Scientist: What is the target, and where is the antibody predicted to sit?

Colleague: It is the chloroplast ATP synthase epsilon chain from Chattonellales. The site spans strands, helices and loops, including the C-terminal tail. Every structure and outcome here is computed, with nothing measured.

Scientist: The target sequence is: MRLNVTINAPDQESWTGQAEKVVLTSSTGQIGILPGHTSMVTTVDPGLILIEKSENEWLPMISFSGIAAVNNDFVQILLTSYEPTLEISEELADEQLKIALNELEESKDDPTANKILLSQQAKTAAARLFGIQILTKKRLPFN

The starting antibody Fv is: VH: QITLKESGPTLVKPTQTLTLTCTVSGFSLALFDVHWIRQPPGKALEWLGVISSYGRTKYNAAFMSRLTITKDNSKNQVVLTMNNMDPVDTATYYCARLAEFESSLDYWGQGTLVTVSS VL: DIQMTQSPSSLSASVGDRVTITCKASQDIKFYIAWYQQKPGKAPKLLIYDAFERATGVPDRFSGSGYGTDFTFTISSLQPEDIATYFCQQTYDYPFTFGQGTKLEIK

Predicted structure:
Amino acid sequence: MRLNVTINAPDQESWTGQAEKVVLTSSTGQIGILPGHTSMVTTVDPGLILIEKSENEWLPMISFSGIAAVNNDFVQILLTSYEPTLEISEELADEQLKIALNELEESKDDPTANKILLSQQAKTAAARLFGIQILTKKRLPFN
Amino acid sequence: QITLKESGPTLVKPTQTLTLTCTVSGFSLALFDVHWIRQPPGKALEWLGVISSYGRTKYNAAFMSRLTITKDNSKNQVVLTMNNMDPVDTATYYCARLAEFESSLDYWGQGTLVTVSS
Amino acid sequence: DIQMTQSPSSLSASVGDRVTITCKASQDIKFYIAWYQQKPGKAPKLLIYDAFERATGVPDRFSGSGYGTDFTFTISSLQPEDIATYFCQQTYDYPFTFGQGTKLEIK
């Protein structure tokens, strides 16, 4: 049995597909969803969504804020926005993360800096780097 | 609520086999990897091994010849077996869950002290 | 295996002090480092993951930084309840090795 997954955001094309597993980021940590999961509604935090399409074939996506509902093997995800495809090179993702980490570090001495925004930018950059390493199979669940 | 709990004997004689069970709740072993770590009294943490969500294992080379990790997803149990115990293996043994894309051990059991002495 | 060299092995500081602990990896581990707090008789508790991310419920005074081989864990204003041993762990490649720990005491 498989999960039926739908991802929607305003002014973005819907993503629909089947999955063996879905892993989400929520305020309480990672939530894993398998076929037969009980009904639930949860928040989705900015970060990584992992969809396992088949054994060891993971599709990472970048999510921003939203909600997810699970019922009868349907996973409906509503997001403010998302990146369904990671097309950034590993080298660029790495450089963007270094820049974001440097900006975050410099904000420690600036009481007027928007530390929440800088932290979110670093978190998003880290998610992109991790996602591209999954796509290139440099880093897989237990590899 | 996510929990892990180690259970098994607290006293083992030299040369005997240690068997510890990690019972998990609040998450599926089919989704998350479980690690075993030990800590000799007053010393650093030592990584022992892992069993993946797929059931694959990796072991620390120092223990590989006498260490086996197995699991039963339906029973929510991960089992550590360590042969030929020696007094230097006296330690607190922990199981912990890996948050895969956070790359960290986000939930730990309380640990169980295993003493190896004659 | 990737070695994690943690320093200092122990330190003593006053309430309100800024405390800094470092870990050096024997090879590039990018941002794949975690920091744990272990109070006497208790299991380790995750504080920082991915070098800079605070785990849920962890106070703002705890932070981490670094990329590549050199990493820093900081307590910005030490509190009495922060007496513990602190460990780093690399999670870049198996085996997921730990630093030897830093025992933190309050004067």

Numbering runs sequentially along each chain, with HC marking the heavy chain and LC the light. What does HC E100L do?

Colleague: Predicted affinity rises. In CDR-H3, the glutamate rests against target Pro141, whereas leucine meets target Val23 and Gln30 and hydrogen-bonds to Gln30 through its backbone. HC Arg56 also gains a salt bridge to target Glu55, although HC Phe32 loses its packing against target Gln30. A nonpolar side chain probably suits this partly hydrophobic surface better than a charge. This variant becomes the template, the best design so far, on which the next step builds.

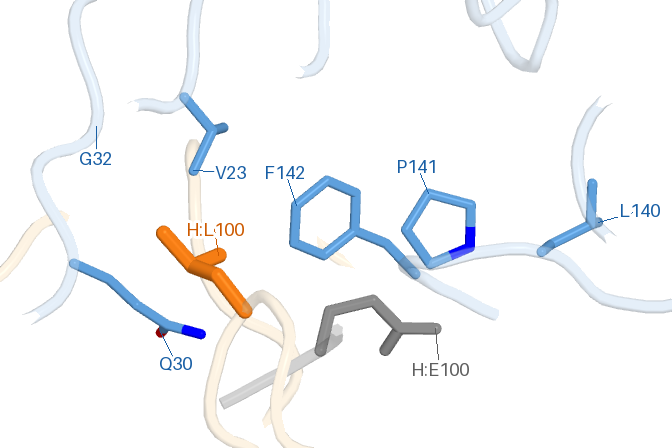
HC E100L near target Val23, Gln30 and Pro141, with the old side chain gray, the new one orange and target residues blue. These views use one predicted model apiece and draw its polar contacts as dashes; the text goes by what most predictions agree on, which may be fewer bonds.

Scientist: And its neighbour, HC F101L?

Colleague: It ranks better and joins the template. Leucine keeps contact with target Val23, Gln30 and Leu50, gives up Leu24, Leu48 and Phe130, and adds Thr25 and a backbone hydrogen bond to Gln30. That bond may help, but the contacts do not clearly explain the gain.

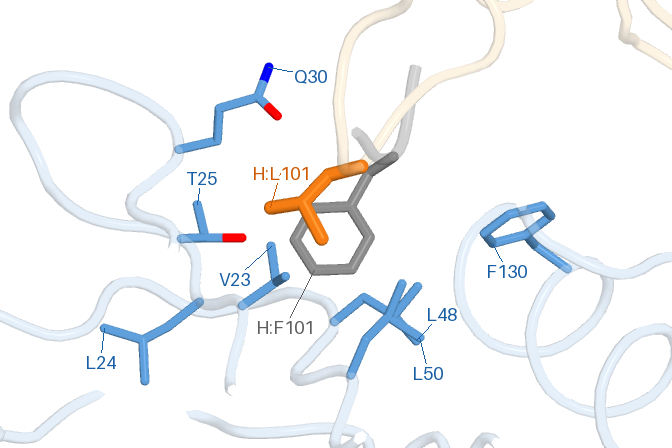
HC F101L among target Val23, Thr25, Gln30, Leu48 and Leu50.

Scientist: What about HC Y54K in CDR-H2?

Colleague: It ranks about the same, so the template keeps tyrosine. Tyrosine hydrogen-bonds to target Glu20 and Glu52 and lies against Lys21, Glu52 and Glu55. Lysine forms salt bridges with target Glu20 and Glu52 and touches Asn143. The charge pairs may simply offset the lost ring packing.

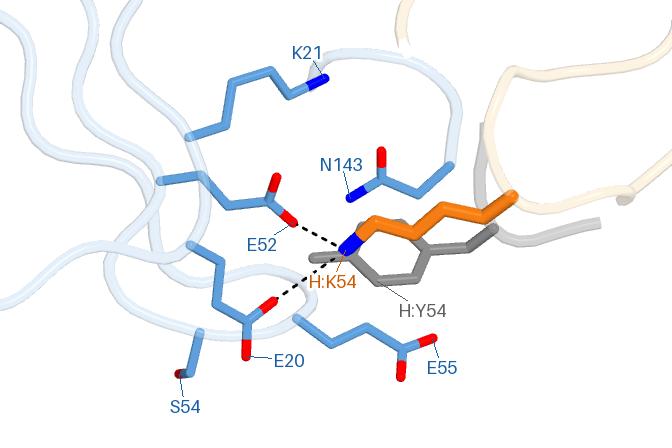
HC Y54K beside target Glu20, Lys21, Glu52, Glu55 and Asn143.

Scientist: How do LC F52L and LC E53K fare together in CDR-L2?

Colleague: The pair is far inferior by the score and is dropped. LC Phe52 lies on the target helices at Leu101, Ala122, Lys123 and Ala126, while leucine finds no lasting contact. LC Lys53 still touches target Lys123, but a salt bridge gives way to neighbouring positive charges. Lost packing and repulsion could both contribute, and this step cannot separate them.

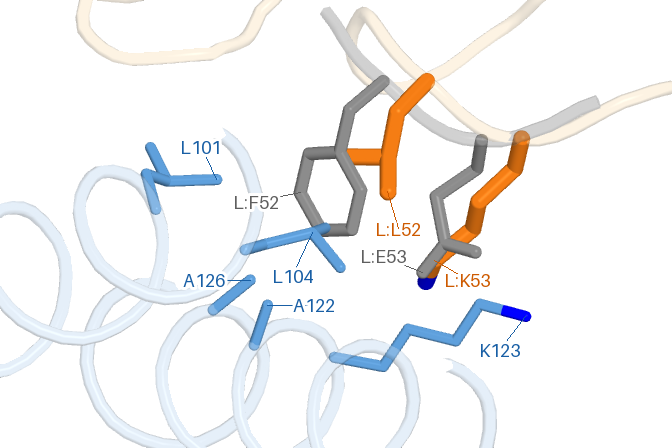
LC F52L and E53K with target Leu101, Ala122, Lys123 and Ala126.

Scientist: What happens with HC A30R in CDR-H1?

Colleague: Predicted affinity is essentially unchanged, and alanine stays. Alanine only grazes target Lys21 and Leu34. Arginine makes a backbone hydrogen bond to target Lys21, but its long side chain apparently finds no useful partner.

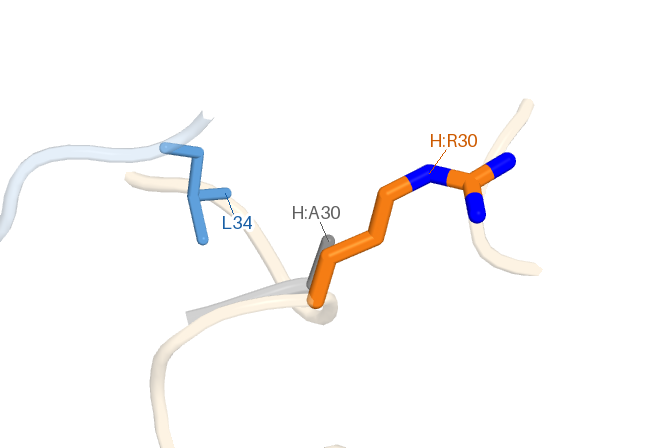
HC A30R near target Leu34.

Scientist: And HC S28K combined with HC L101F?

Colleague: They rank level with the template, so neither is kept. In CDR-H1, serine brushes target Leu34, and lysine has no stable contact. At HC position 101, phenylalanine trades target Thr25 for Leu48 while retaining Val23, Leu50 and the backbone bond to Gln30. That bond therefore does not require leucine.

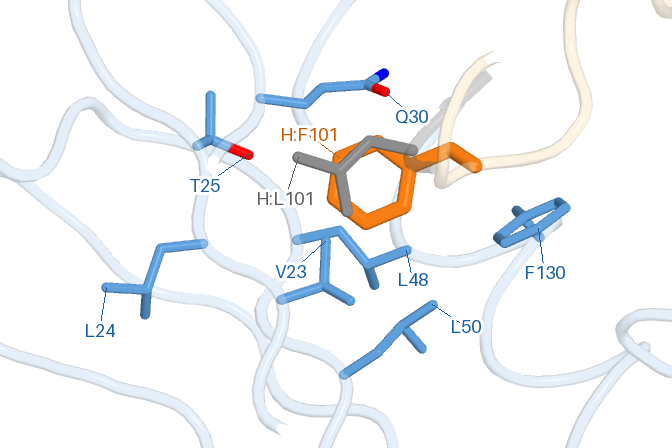
HC L101F among target Val23, Thr25, Gln30, Leu48 and Leu50.

Scientist: What comes of HC L31K with LC T91W?

Colleague: This variant is less likely to bind, by the model, and the template stands. In CDR-H1, leucine nestles against target Lys21, Gly32 and Leu34. Lysine keeps the latter two contacts and adds hydrogen bonds, but brings a positive charge near target Lys21, which loses its contacts with HC Ser53 and HC Tyr54. In CDR-L3, tryptophan preserves threonine's backbone bond to target Arg139 without adding contacts. Disruption around target Lys21 is a plausible cause, though the bulky tryptophan cannot be excluded.

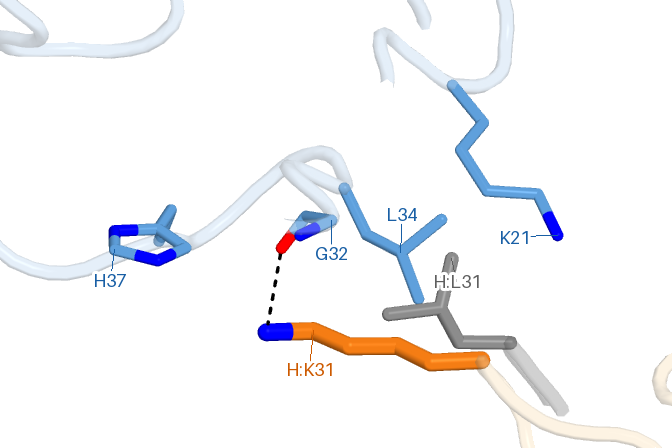
HC L31K beside target Lys21, Gly32 and Leu34.

Scientist: Back in CDR-H3, what does HC L100G do?

Colleague: It is expected to reduce affinity, so leucine remains. Glycine keeps the backbone bond to target Gln30 but has no side chain to cover Val23 and Gln30. HC Tyr54 also loses contact with target Glu20 and Lys21. Reduced packing and a more flexible loop may both carry a cost.

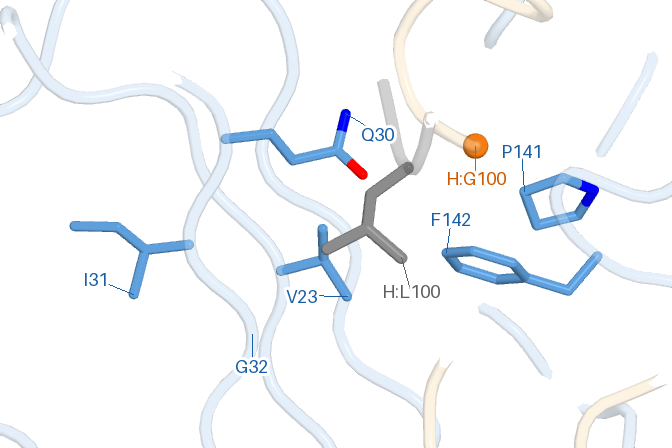
HC L100G with target Val23, Gln30, Pro141 and Phe142.

Scientist: And HC L100S?

Colleague: It ranks worse than the template and is set aside. Serine retains the backbone bond and touches target Phe142, but loses leucine's packing on Val23 and Gln30. With glutamate, glycine and serine all behind leucine, this position seems to favor hydrophobic bulk.

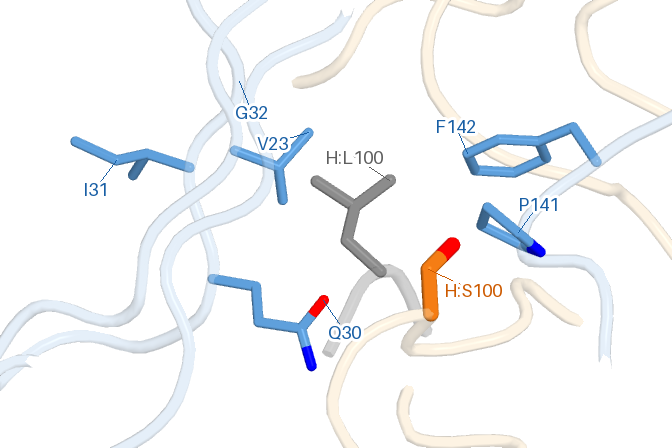
HC L100S with target Val23, Gln30 and Phe142.

Scientist: How about HC F32Y in CDR-H1?

Colleague: The ranking hardly moves, and phenylalanine stays. Either ring only skims target Gln30, so the added hydroxyl appears to have little to do.

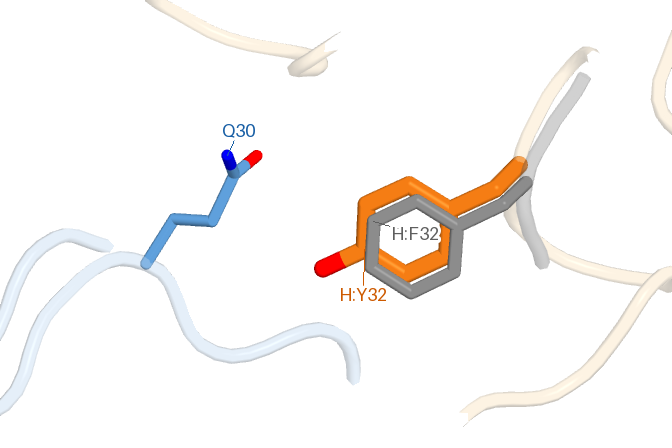
HC F32Y next to target Gln30.

Scientist: What follows from HC S53D together with HC L98F?

Colleague: The pair is expected to enhance affinity, and both mutations enter the template. In CDR-H2, aspartate turns serine's hydrogen bond with target Lys21 into a salt bridge. In CDR-H3, leucine scarcely reaches target Pro141, whereas phenylalanine rests on Leu140. Nearby contacts shift too: HC Leu100 moves its packing from target Val23 and Gln30 to Leu50, while HC Phe32 and HC Ala99 settle against target Gln30. LC Tyr92 loses its backbone bond to target Arg139. Charge pairing and fuller coverage of the tail could each help, but neither mutation is tested alone.

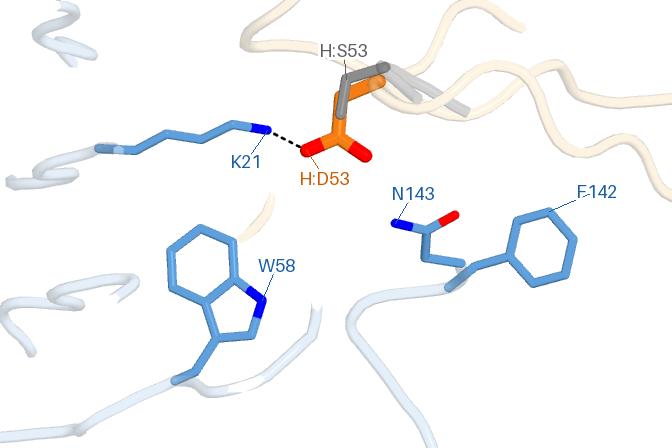
HC S53D with target Lys21, Trp58, Phe142 and Asn143.

Scientist: What does LC E53Q do?

Colleague: Predicted affinity holds steady, so glutamate is retained. In this template it leans on target Lys123 without a steady salt bridge, and glutamine does likewise. The negative charge seems dispensable here, which does not tell us whether a positive one is tolerated.

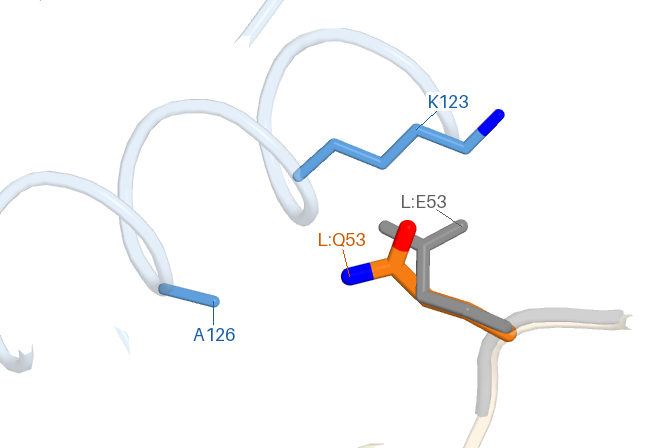
LC E53Q beside target Lys123 and Ala126.

Scientist: And LC T56Q, also in CDR-L2?

Colleague: It is about equal by the score and is not adopted. Both residues touch target Thr28, and glutamine adds a hydrogen bond to the backbone of target Ser27. That bond may only repay the cost of displacing water and ordering a longer side chain.

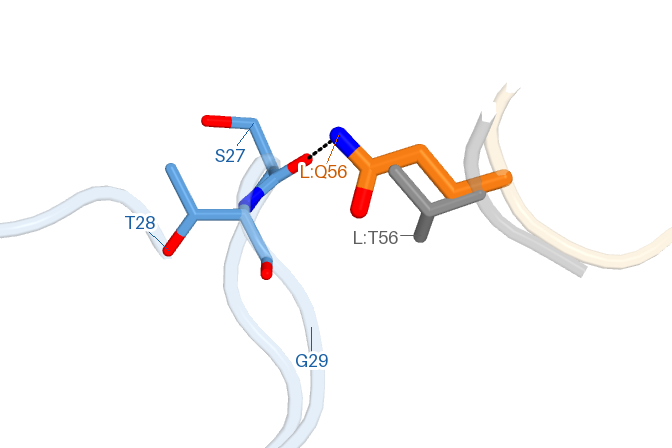
LC T56Q near target Ser27, Thr28 and Gly29.

Scientist: What about HC L101F alone on this template?

Colleague: It ranks about the same, and leucine stays. Both residues contact target Val23, Leu24, Gln30, Leu48 and Leu50 and make the backbone bond to Gln30. Phenylalanine adds target Ile49, while HC Ala99 loses its packing on target Gln30 and HC Leu100 on target Leu50. Leucine's earlier advantage thus seems to depend on its surroundings.

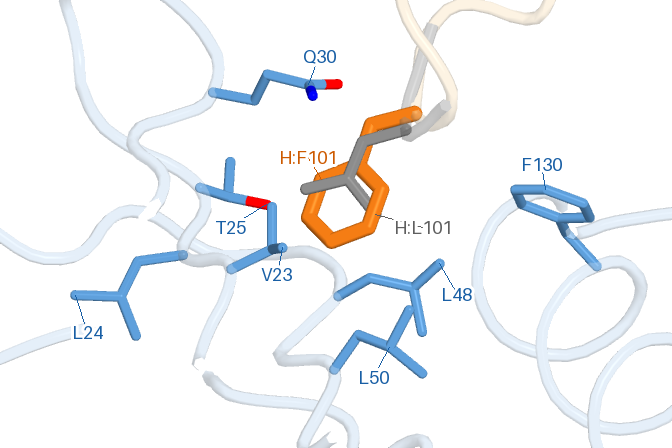
HC L101F among target Val23, Leu24, Gln30, Leu48 and Leu50.

Scientist: Which design ranks highest overall?

Colleague: The one carrying HC S53D, L98F, E100L and F101L, with the light chain unchanged. It ranks far better than the start, and its interface is predicted with confidence. Its sequence is: VH: QITLKESGPTLVKPTQTLTLTCTVSGFSLALFDVHWIRQPPGKALEWLGVISDYGRTKYNAAFMSRLTITKDNSKNQVVLTMNNMDPVDTATYYCARFALLESSLDYWGQGTLVTVSS VL: DIQMTQSPSSLSASVGDRVTITCKASQDIKFYIAWYQQKPGKAPKLLIYDAFERATGVPDRFSGSGYGTDFTFTISSLQPEDIATYFCQQTYDYPFTFGQGTKLEIK

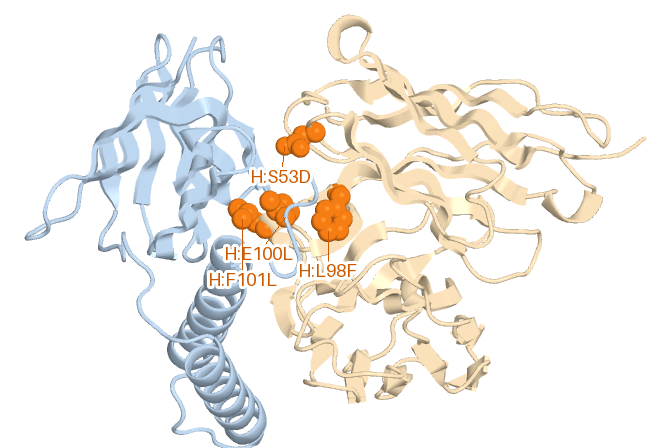
The whole final complex, with the target pale blue, the binder pale orange and side chains that differ from the start as orange spheres.

Scientist: So what does this target want from a binder?

Colleague: The predictions favor a hydrophobic CDR-H3 against the target's strands and tail, with backbone hydrogen bonds to target Gln30. That means leucine at HC position 100 and leucine or, in some settings, phenylalanine at HC position 101. They also favor, as a pair, HC Asp53 facing target Lys21 and HC Phe98 on target Leu140. The aromatic LC Phe31, Tyr32, Phe52 and Tyr67 cover the target helices, though of these only Phe52 is varied.

By the model, avoid glutamate, glycine or serine at HC position 100, LC F52L with E53K, and HC L31K with LC T91W. Both pairs place a lysine near a target lysine. Extra polar contacts, as with HC Y54K or LC T56Q, do not by themselves raise predicted affinity.